The starting design was a nanobody directed at the exosome complex component RRP4 homolog (RRP4) of Arabidopsis thaliana. All structures and binding outcomes here were predicted by a model, and none was measured in an assay.

Target sequence: MVMRKLQLPLSQTQKVRFERAIERLQSLSSSANSDASVIVTDSIPVNHDDAFLKGHGTSEVDGELLATVCGVVERVDKLVYVRTLRARYKPEVGDIVVGRVIEVAQKRWRVELNFNQDGVLMLSSMNMPDGIQRRRTSVDELNMRNIFVEHDVVCAEVRNFQHDGSLQLQARSQKYGKLEKGQLLKVDPYLVKRSKHHFHYVESLGIDLIIGCNGFIWVGEHVEVRDPMAIDDQKDEEMISSSSTGKEQSHIPLETRQTICRIGNAIRVLSNLGFTVTLEVIMETVNLSNSKNIDIHDMLGSEFHVVVAENEAERRRTKRKK

Starting design: QVQLVESGGGLVQAGGSLRLSCAASGRSFSYYGMAWFRRAPGKEREFVAAISDSGEYTDYTDSVKGRFTISRDHAKNTVSLQMNSLRPEDTAVYYCAAQAWWLLGWYEYDSWGQGTRVTVSA

In silico complex, binder last:
Amino acid sequence: MVMRKLQLPLSQTQKVRFERAIERLQSLSSSANSDASVIVTDSIPVNHDDAFLKGHGTSEVDGELLATVCGVVERVDKLVYVRTLRARYKPEVGDIVVGRVIEVAQKRWRVELNFNQDGVLMLSSMNMPDGIQRRRTSVDELNMRNIFVEHDVVCAEVRNFQHDGSLQLQARSQKYGKLEKGQLLKVDPYLVKRSKHHFHYVESLGIDLIIGCNGFIWVGEHVEVRDPMAIDDQKDEEMISSSSTGKEQSHIPLETRQTICRIGNAIRVLSNLGFTVTLEVIMETVNLSNSKNIDIHDMLGSEFHVVVAENEAERRRTKRKK
Amino acid sequence: QVQLVESGGGLVQAGGSLRLSCAASGRSFSYYGMAWFRRAPGKEREFVAAISDSGEYTDYTDSVKGRFTISRDHAKNTVSLQMNSLRPEDTAVYYCAAQAWWLLGWYEYDSWGQGTRVTVSA
């Protein structure tokens, strides 16, 4: 996955505000660690009285050491270099992931996950659409496209690694499967933290949010779980609540579509700024856009990026004082 | 509200090509999913092709796959349908349609153009 590089023209006032917010964020980060993140053309402090060696991601211009890539400055003896943050997903078994189907094959689907190889979802590794577990047949194989087609978005779990290093997926719970009536957002995987809860229902808005460990995030209309077998095993209501069937026919109100787009734009702004993407931060960013009367059309503009950076700096400062 | 104006229709021989264009006016073109529909004489309007707001996702009805290509140009606020290997069965009025605030897997359209006629002679 390739993140779009942010190119924003800033007015002089916006530039000052943005630089101040970034300085505050760097100051807060530096108090936790030495020499935190840099972006291209940042100056890397060095003592020119001491010998130093220029490593990866650095270049000397006019007597200053500058970063040539984004990453974390590291110093080992006299060597100064920038270690790039991982742009690709590093899978762990049990990870909740969101992916896009890129190939329909005879017993499997290939799924894009921003890993060095694609994910593979076997027909045998998912619940049948009718819910009956049975031996797969040639009719089921011919009907692969009735389940998923190219460009479908799916939610699955990492089951294992194949011998060739490809990633085996499974979708044997009702909370997994095809995602519809929403948006797929792709952020760098390091912006997402593994947690107990990757499935979120924003009840006040009627929105489902799925934050994949691979940095793929789904924002969509909430799908009501019909409970046809309430007398059976009800051990995990979160798993049951993600299940849905046969309702692509429902109308989606304009307001709901706008809300999904606003949430999507909030995620895009957080990703462009390099902030960790959590439910709390996403929703705070959405609320900020509303309180500042920033129209959805303007959320990807320079002013809102500055506003979000200022807000994050203040949020982290307030947390530190407590 | 988006306003849609189709162009590029006309008469063409079977096996020929035609390029339809749809100009969209309005502020929010980048948030619109776009589609082409057609209505042949005596038939109901049918889906032909769709493209997402970003252009990343496309979809086609089976009868046109491999022959038709939908594309969009954000700088010009246009969506196009390149129609190759035309058949007499492709004869129809072609309509441009738009869906405000595009969502994957959702196919209801809010705005429609007036249509442009395509006639494919045998």

Numbering runs sequentially along each chain, not by an antibody scheme. The binder's CDR3 made most of the contacts: Trp101 lay against target helices, Leu104 met target strands, and Asp110 and the Ala100 backbone both held target Arg257. CDR1 sat by target His297, and CDR2 by target Arg100 and His151. Each mutant was compared with its parent, the best design up to that point.

## Mutant 1: positions 104 and 106

This mutant had phenylalanine in place of Leu104, which touched target Val153 and Trp218, and tyrosine in place of Trp106, which lay against target Ile252 and Arg257. Predicted affinity rose, and both mutations were carried forward.

Phe104 kept leucine's contacts, including backbone hydrogen bonds to target Lys181 and Gly182. Tyr106 added hydrogen bonds to target His251 and the Ile252 backbone. These may have helped, though neither mutation was tested alone.

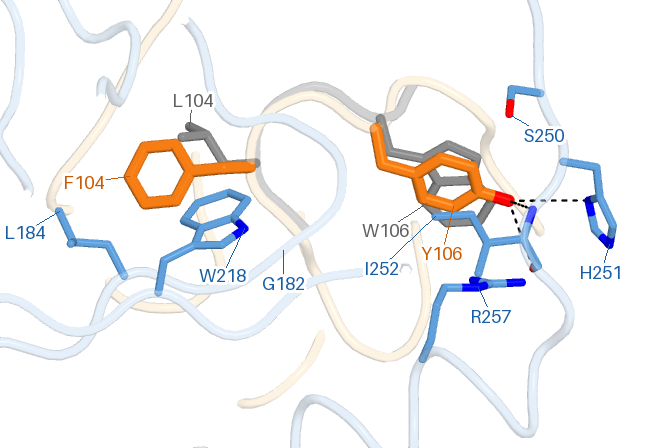
Phenylalanine in place of Leu104 and tyrosine in place of Trp106 (old side chains gray, new orange), with target Trp218, His251 and Ile252 in blue. Throughout, dashed lines are the polar contacts of just the one model drawn; the description keeps to bonds found in a majority of the models.

## Mutant 2: positions 27 and 56

Asparagine went in place of Arg27, which formed salt bridges with target Asp295 and Asp298, and alanine in place of Glu56, which grazed target Lys186. The predicted effect on binding was slightly negative, and the parent stayed.

Neither new residue made a lasting contact. The small cost suggested that the salt bridges contributed little, as is common for solvent-exposed pairs.

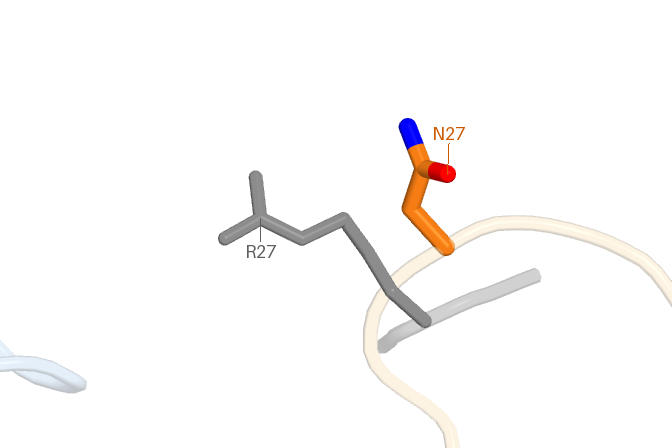
Asparagine in place of Arg27, with the parent overlaid on the new pose and no target residue near enough to draw.

## Mutant 3: position 105

Alanine in place of Gly105 added a methyl group where the binder skimmed target Glu180 and Lys181. The modelled hold on the target loosened greatly, and the mutation was dropped.

The binder could no longer be placed reliably. CDR3 may need glycine's backbone freedom here, or may lack room for a side chain.

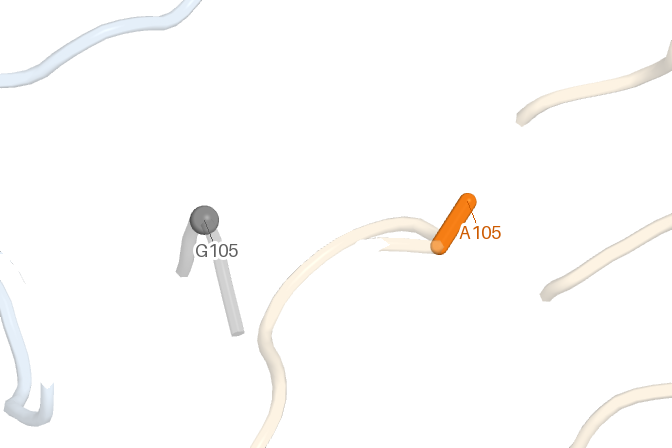
Alanine in place of Gly105, with the parent overlaid on the new pose and no target residue within drawing range.

## Mutant 4: position 59

Next came tryptophan in place of Asp59, the salt-bridge partner of target Lys247. With it introduced, predicted affinity probably fell, and the parent was retained.

Trp59 found no stable partner, the binder shifted, and its Tyr106 lost the hydrogen bond to target His251. The bulky indole may have suited the original pose poorly.

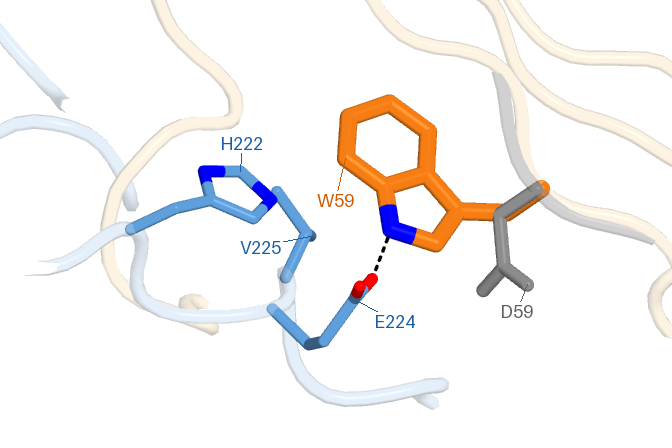
Tryptophan in place of Asp59, with the parent overlaid on the new pose, near target His222, Glu224 and Val225.

## Mutant 5: positions 28 and 103

Aspartate stood in place of Ser28, which hydrogen-bonded to target His297, and threonine in place of Leu103, which nestled among target Lys181, Gly182, Arg257 and Ile260. Computationally, this mutant bound far less favorably than the parent and was set aside.

No dependable pose emerged. Asp28 might have been repelled by target Asp295 and Asp298, or the branched threonine might have strained CDR3.

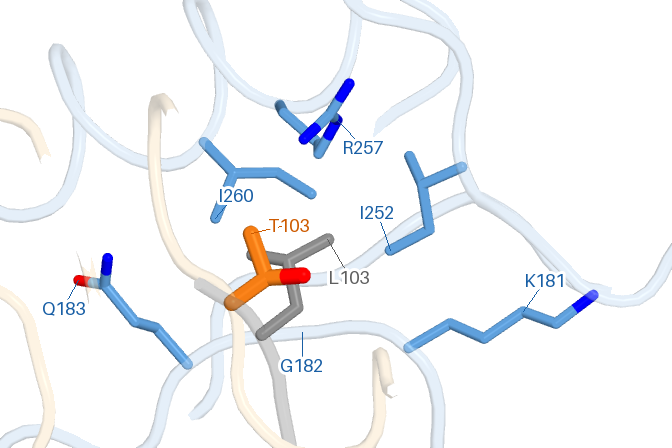
Threonine in place of Leu103, with target Lys181, Gly182, Arg257 and Ile260.

## Mutant 6: position 58

The binder was modified with glutamine in place of Thr58, which only brushed target His151. Its predicted affinity fell steeply, so threonine stayed.

The pose became uncertain, which so faint a contact did not explain. Threonine favors strand conformations and may have supported the shape of CDR2.

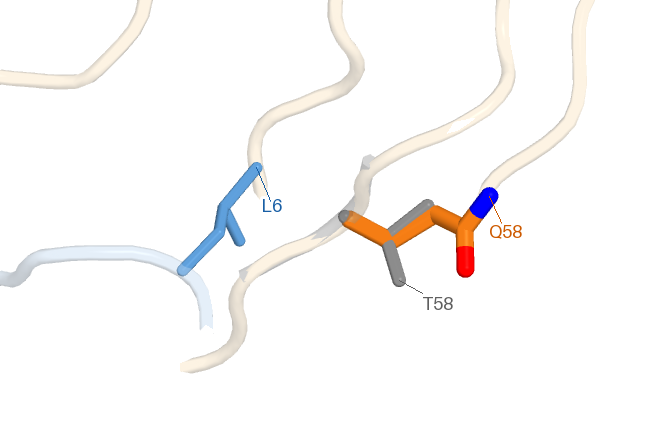
Glutamine in place of Thr58, with the parent overlaid on the new pose, near target Leu6.

## Mutant 7: positions 28 and 59

Histidine in place of Ser28 and tyrosine in place of Asp59 changed the partners of target His297 and Lys247, respectively. The computed effect on binding was slightly positive, and this mutant became the parent.

His28 rested against target His297, while binder Tyr59 and Tyr57 both met target His151. Ring packing may have outweighed the lost polar bonds, but the credit could not be divided.

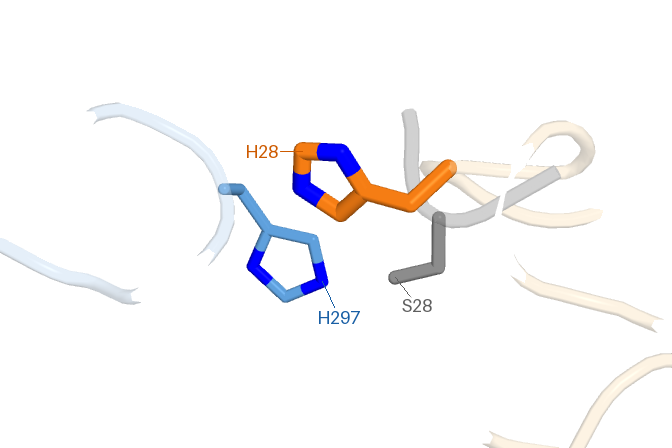
Histidine in place of Ser28, beside target His297.

## Mutant 8: position 28

Asparagine in place of His28 replaced the ring lying against target His297. The binder's predicted hold loosened sharply, and histidine was kept.

Asn28 hardly reached target His297, and binder Trp101 lost contact with it too. Asparagine apparently reproduced neither histidine's packing nor serine's hydrogen bond, which may account for the drop.

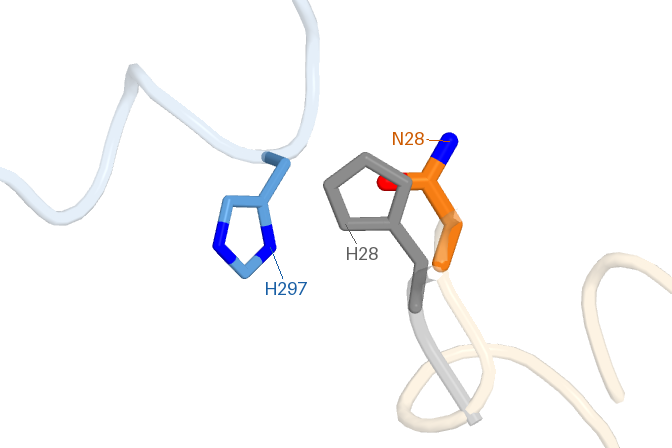
Asparagine in place of His28, beside target His297.

## Mutant 9: position 59

Serine went in place of Tyr59, which leaned on target His151. With this mutation introduced, computed affinity held about steady, and the parent remained.

Ser59 made no persistent contact, while binder Glu108 gained one with target Lys247. The tyrosine ring therefore seemed dispensable.

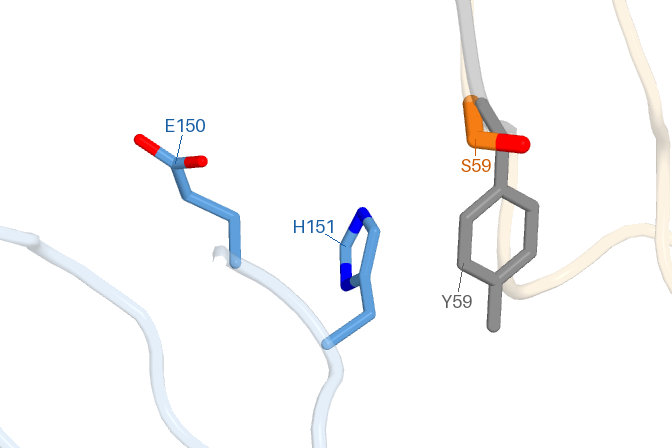
Serine in place of Tyr59, with target Glu150 and His151.

## Mutant 10: position 101

This mutant carried asparagine in place of Trp101, whose indole spanned target Leu254, Arg257, Gln258, Cys261, Ile296 and His297. Computationally, it bound comparably to the parent and was not adopted.

Asn101 touched only target Arg257. Binder Tyr31 gained contacts with target Cys261 and the Ile296 backbone, perhaps compensating for the missing ring.

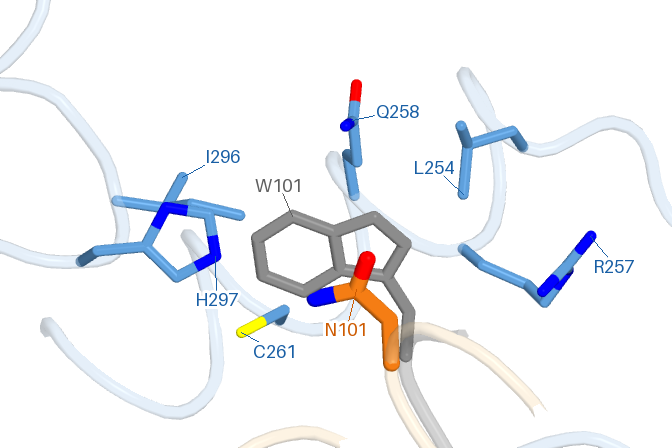
Asparagine in place of Trp101, with target Leu254, Arg257, Cys261 and His297.

## Mutant 11: positions 28 and 110

The binder received serine in place of both His28, which contacted target His297, and Asp110, which formed a salt bridge with target Arg257. Its predicted affinity fell a long way, and neither mutation was kept.

The model settled on no reliable pose. Since earlier parents had tolerated Ser28, losing Asp110 was the likelier cause, although it was not isolated.

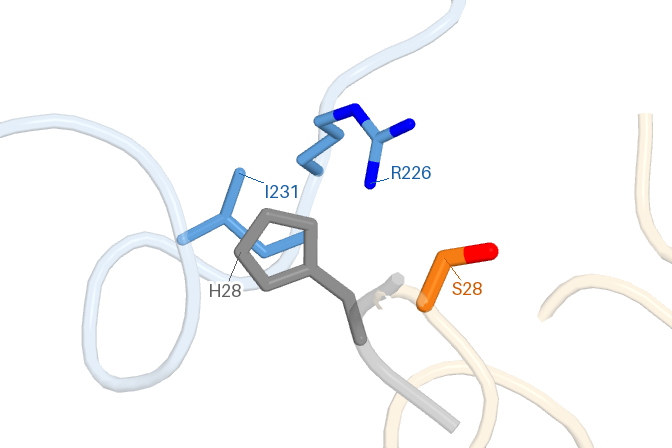
Serine in place of His28, with the parent overlaid on the new pose, near target Arg226 and Ile231.

## Mutant 12: position 101

Tyrosine was tried in place of Trp101, which covered the target's helical surface around Arg257, Cys261 and His297. The predicted effect on binding was positive, making this mutant the parent.

Tyr101 kept most of the packing and added a hydrogen bond to target His297, while binder Glu108 engaged target His251. A smaller ring with a polar tip probably suited this partly polar surface better than tryptophan or asparagine did.

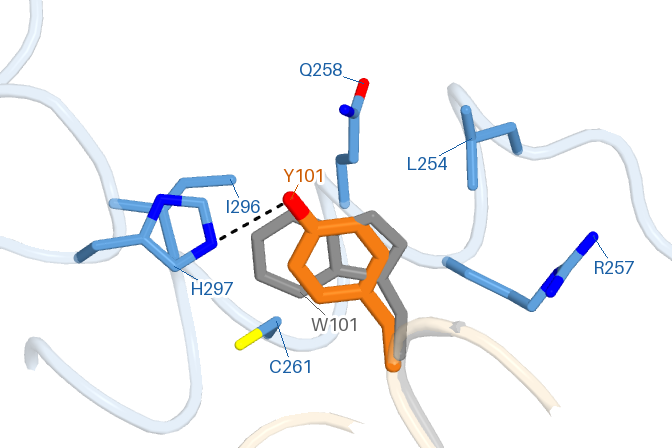
Tyrosine in place of Trp101, with target Leu254, Arg257, Cys261 and His297.

## Mutant 13: positions 103 and 104

Serine stood in place of Leu103, which touched target Lys181, Gly182, Arg257 and Ile260, and tyrosine in place of Phe104, which touched target Val153, Gln183, Leu184 and Trp218. The modelled hold was essentially unchanged, and the parent stayed.

Ser103 lost leucine's contacts with the target helix. Tyr104 kept the backbone hydrogen bonds and reached target Arg100, which also hydrogen-bonded to binder Tyr57. Gains and losses may have cancelled.

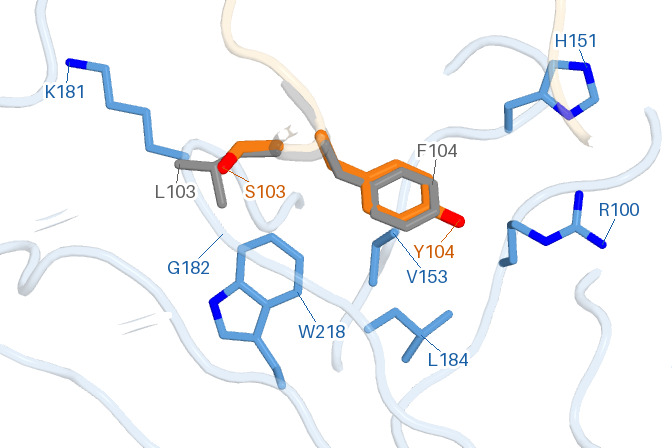
Serine in place of Leu103 and tyrosine in place of Phe104, with target Arg100, Val153, Lys181 and Trp218.

## Mutant 14: positions 103 and 108

Tryptophan went in place of Leu103, between target Gly182 and Ile260, and tyrosine in place of Glu108, which hydrogen-bonded to target His251. With these introduced, predicted affinity fell heavily, and both were discarded.

The binder's placement became unreliable. Tryptophan may have overfilled the space between strand and helix, though the loss of Glu108 could also have been responsible.

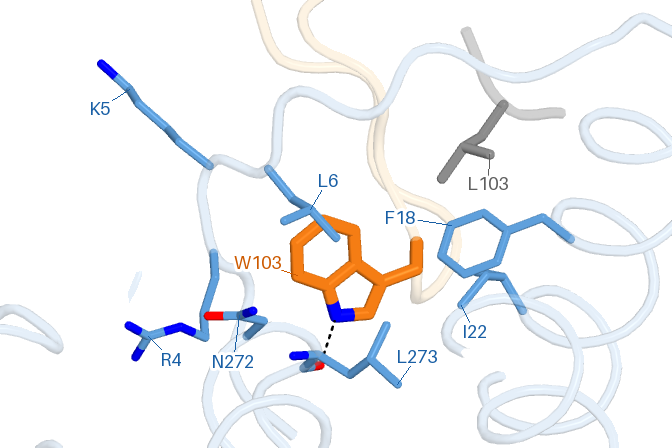
Tryptophan in place of Leu103, with the parent overlaid on the new pose, near target Leu6, Phe18, Ile22 and Leu273.

## Mutant 15: position 106

Isoleucine was put in place of Tyr106, which lay against target Arg257 and hydrogen-bonded to target His251 and the Ile252 backbone. Computationally, the mutant bound about as well as the parent, which was retained.

Ile106 touched target Lys181 and Ile252, and binder Leu103 also reached the latter. Nonpolar packing may have made up for the lost hydrogen bonds.

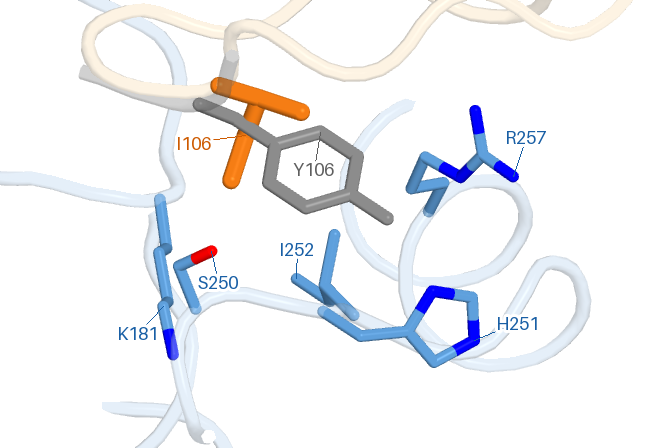
Isoleucine in place of Tyr106, with target Lys181, His251, Ile252 and Arg257.

## The best design and what the predictions favored

Mutant 12 was the best overall, with a confidently modelled interface and far better predicted binding than the start. It differed by His28, Tyr59, Tyr101, Phe104 and Tyr106.

Final design: QVQLVESGGGLVQAGGSLRLSCAASGRHFSYYGMAWFRRAPGKEREFVAAISDSGEYTYYTDSVKGRFTISRDHAKNTVSLQMNSLRPEDTAVYYCAAQAYWLFGYYEYDSWGQGTRVTVSA

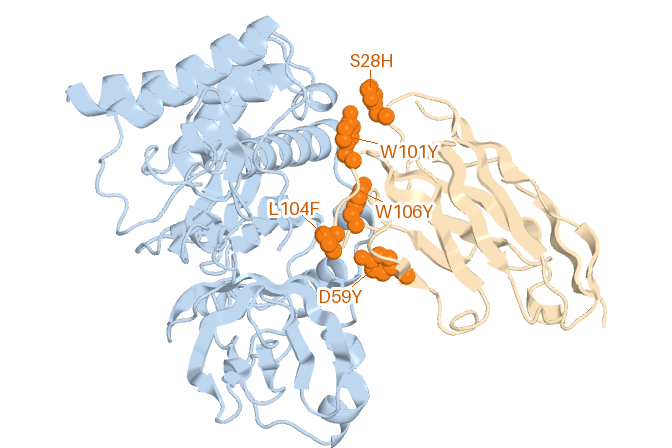
The final complex, with the target pale blue, the binder pale orange and the side chains that differ from the start as orange spheres.

The predictions favored a CDR3 bridging the target's helices and strands. Tyrosine did best at binder position 101, combining packing with a hydrogen bond to target His297. Position 104 consistently offered a largely hydrophobic side chain to target Val153 and Trp218, and its backbone to target Lys181 and Gly182. Position 106 accepted tyrosine or isoleucine against target Ile252. Outside CDR3, histidine or serine at binder position 28 engaged target His297, and position 59 took tyrosine or serine about equally.

The predictions also favored keeping the binder's Gly105, Thr58 and probably Asp110, the partner of target Arg257. They argued against asparagine at 28 and, less firmly, tryptophan at 59. Two binder pairings were also best avoided, though the individual culprits remained unknown: Asp28 with Thr103, and Trp103 with Tyr108.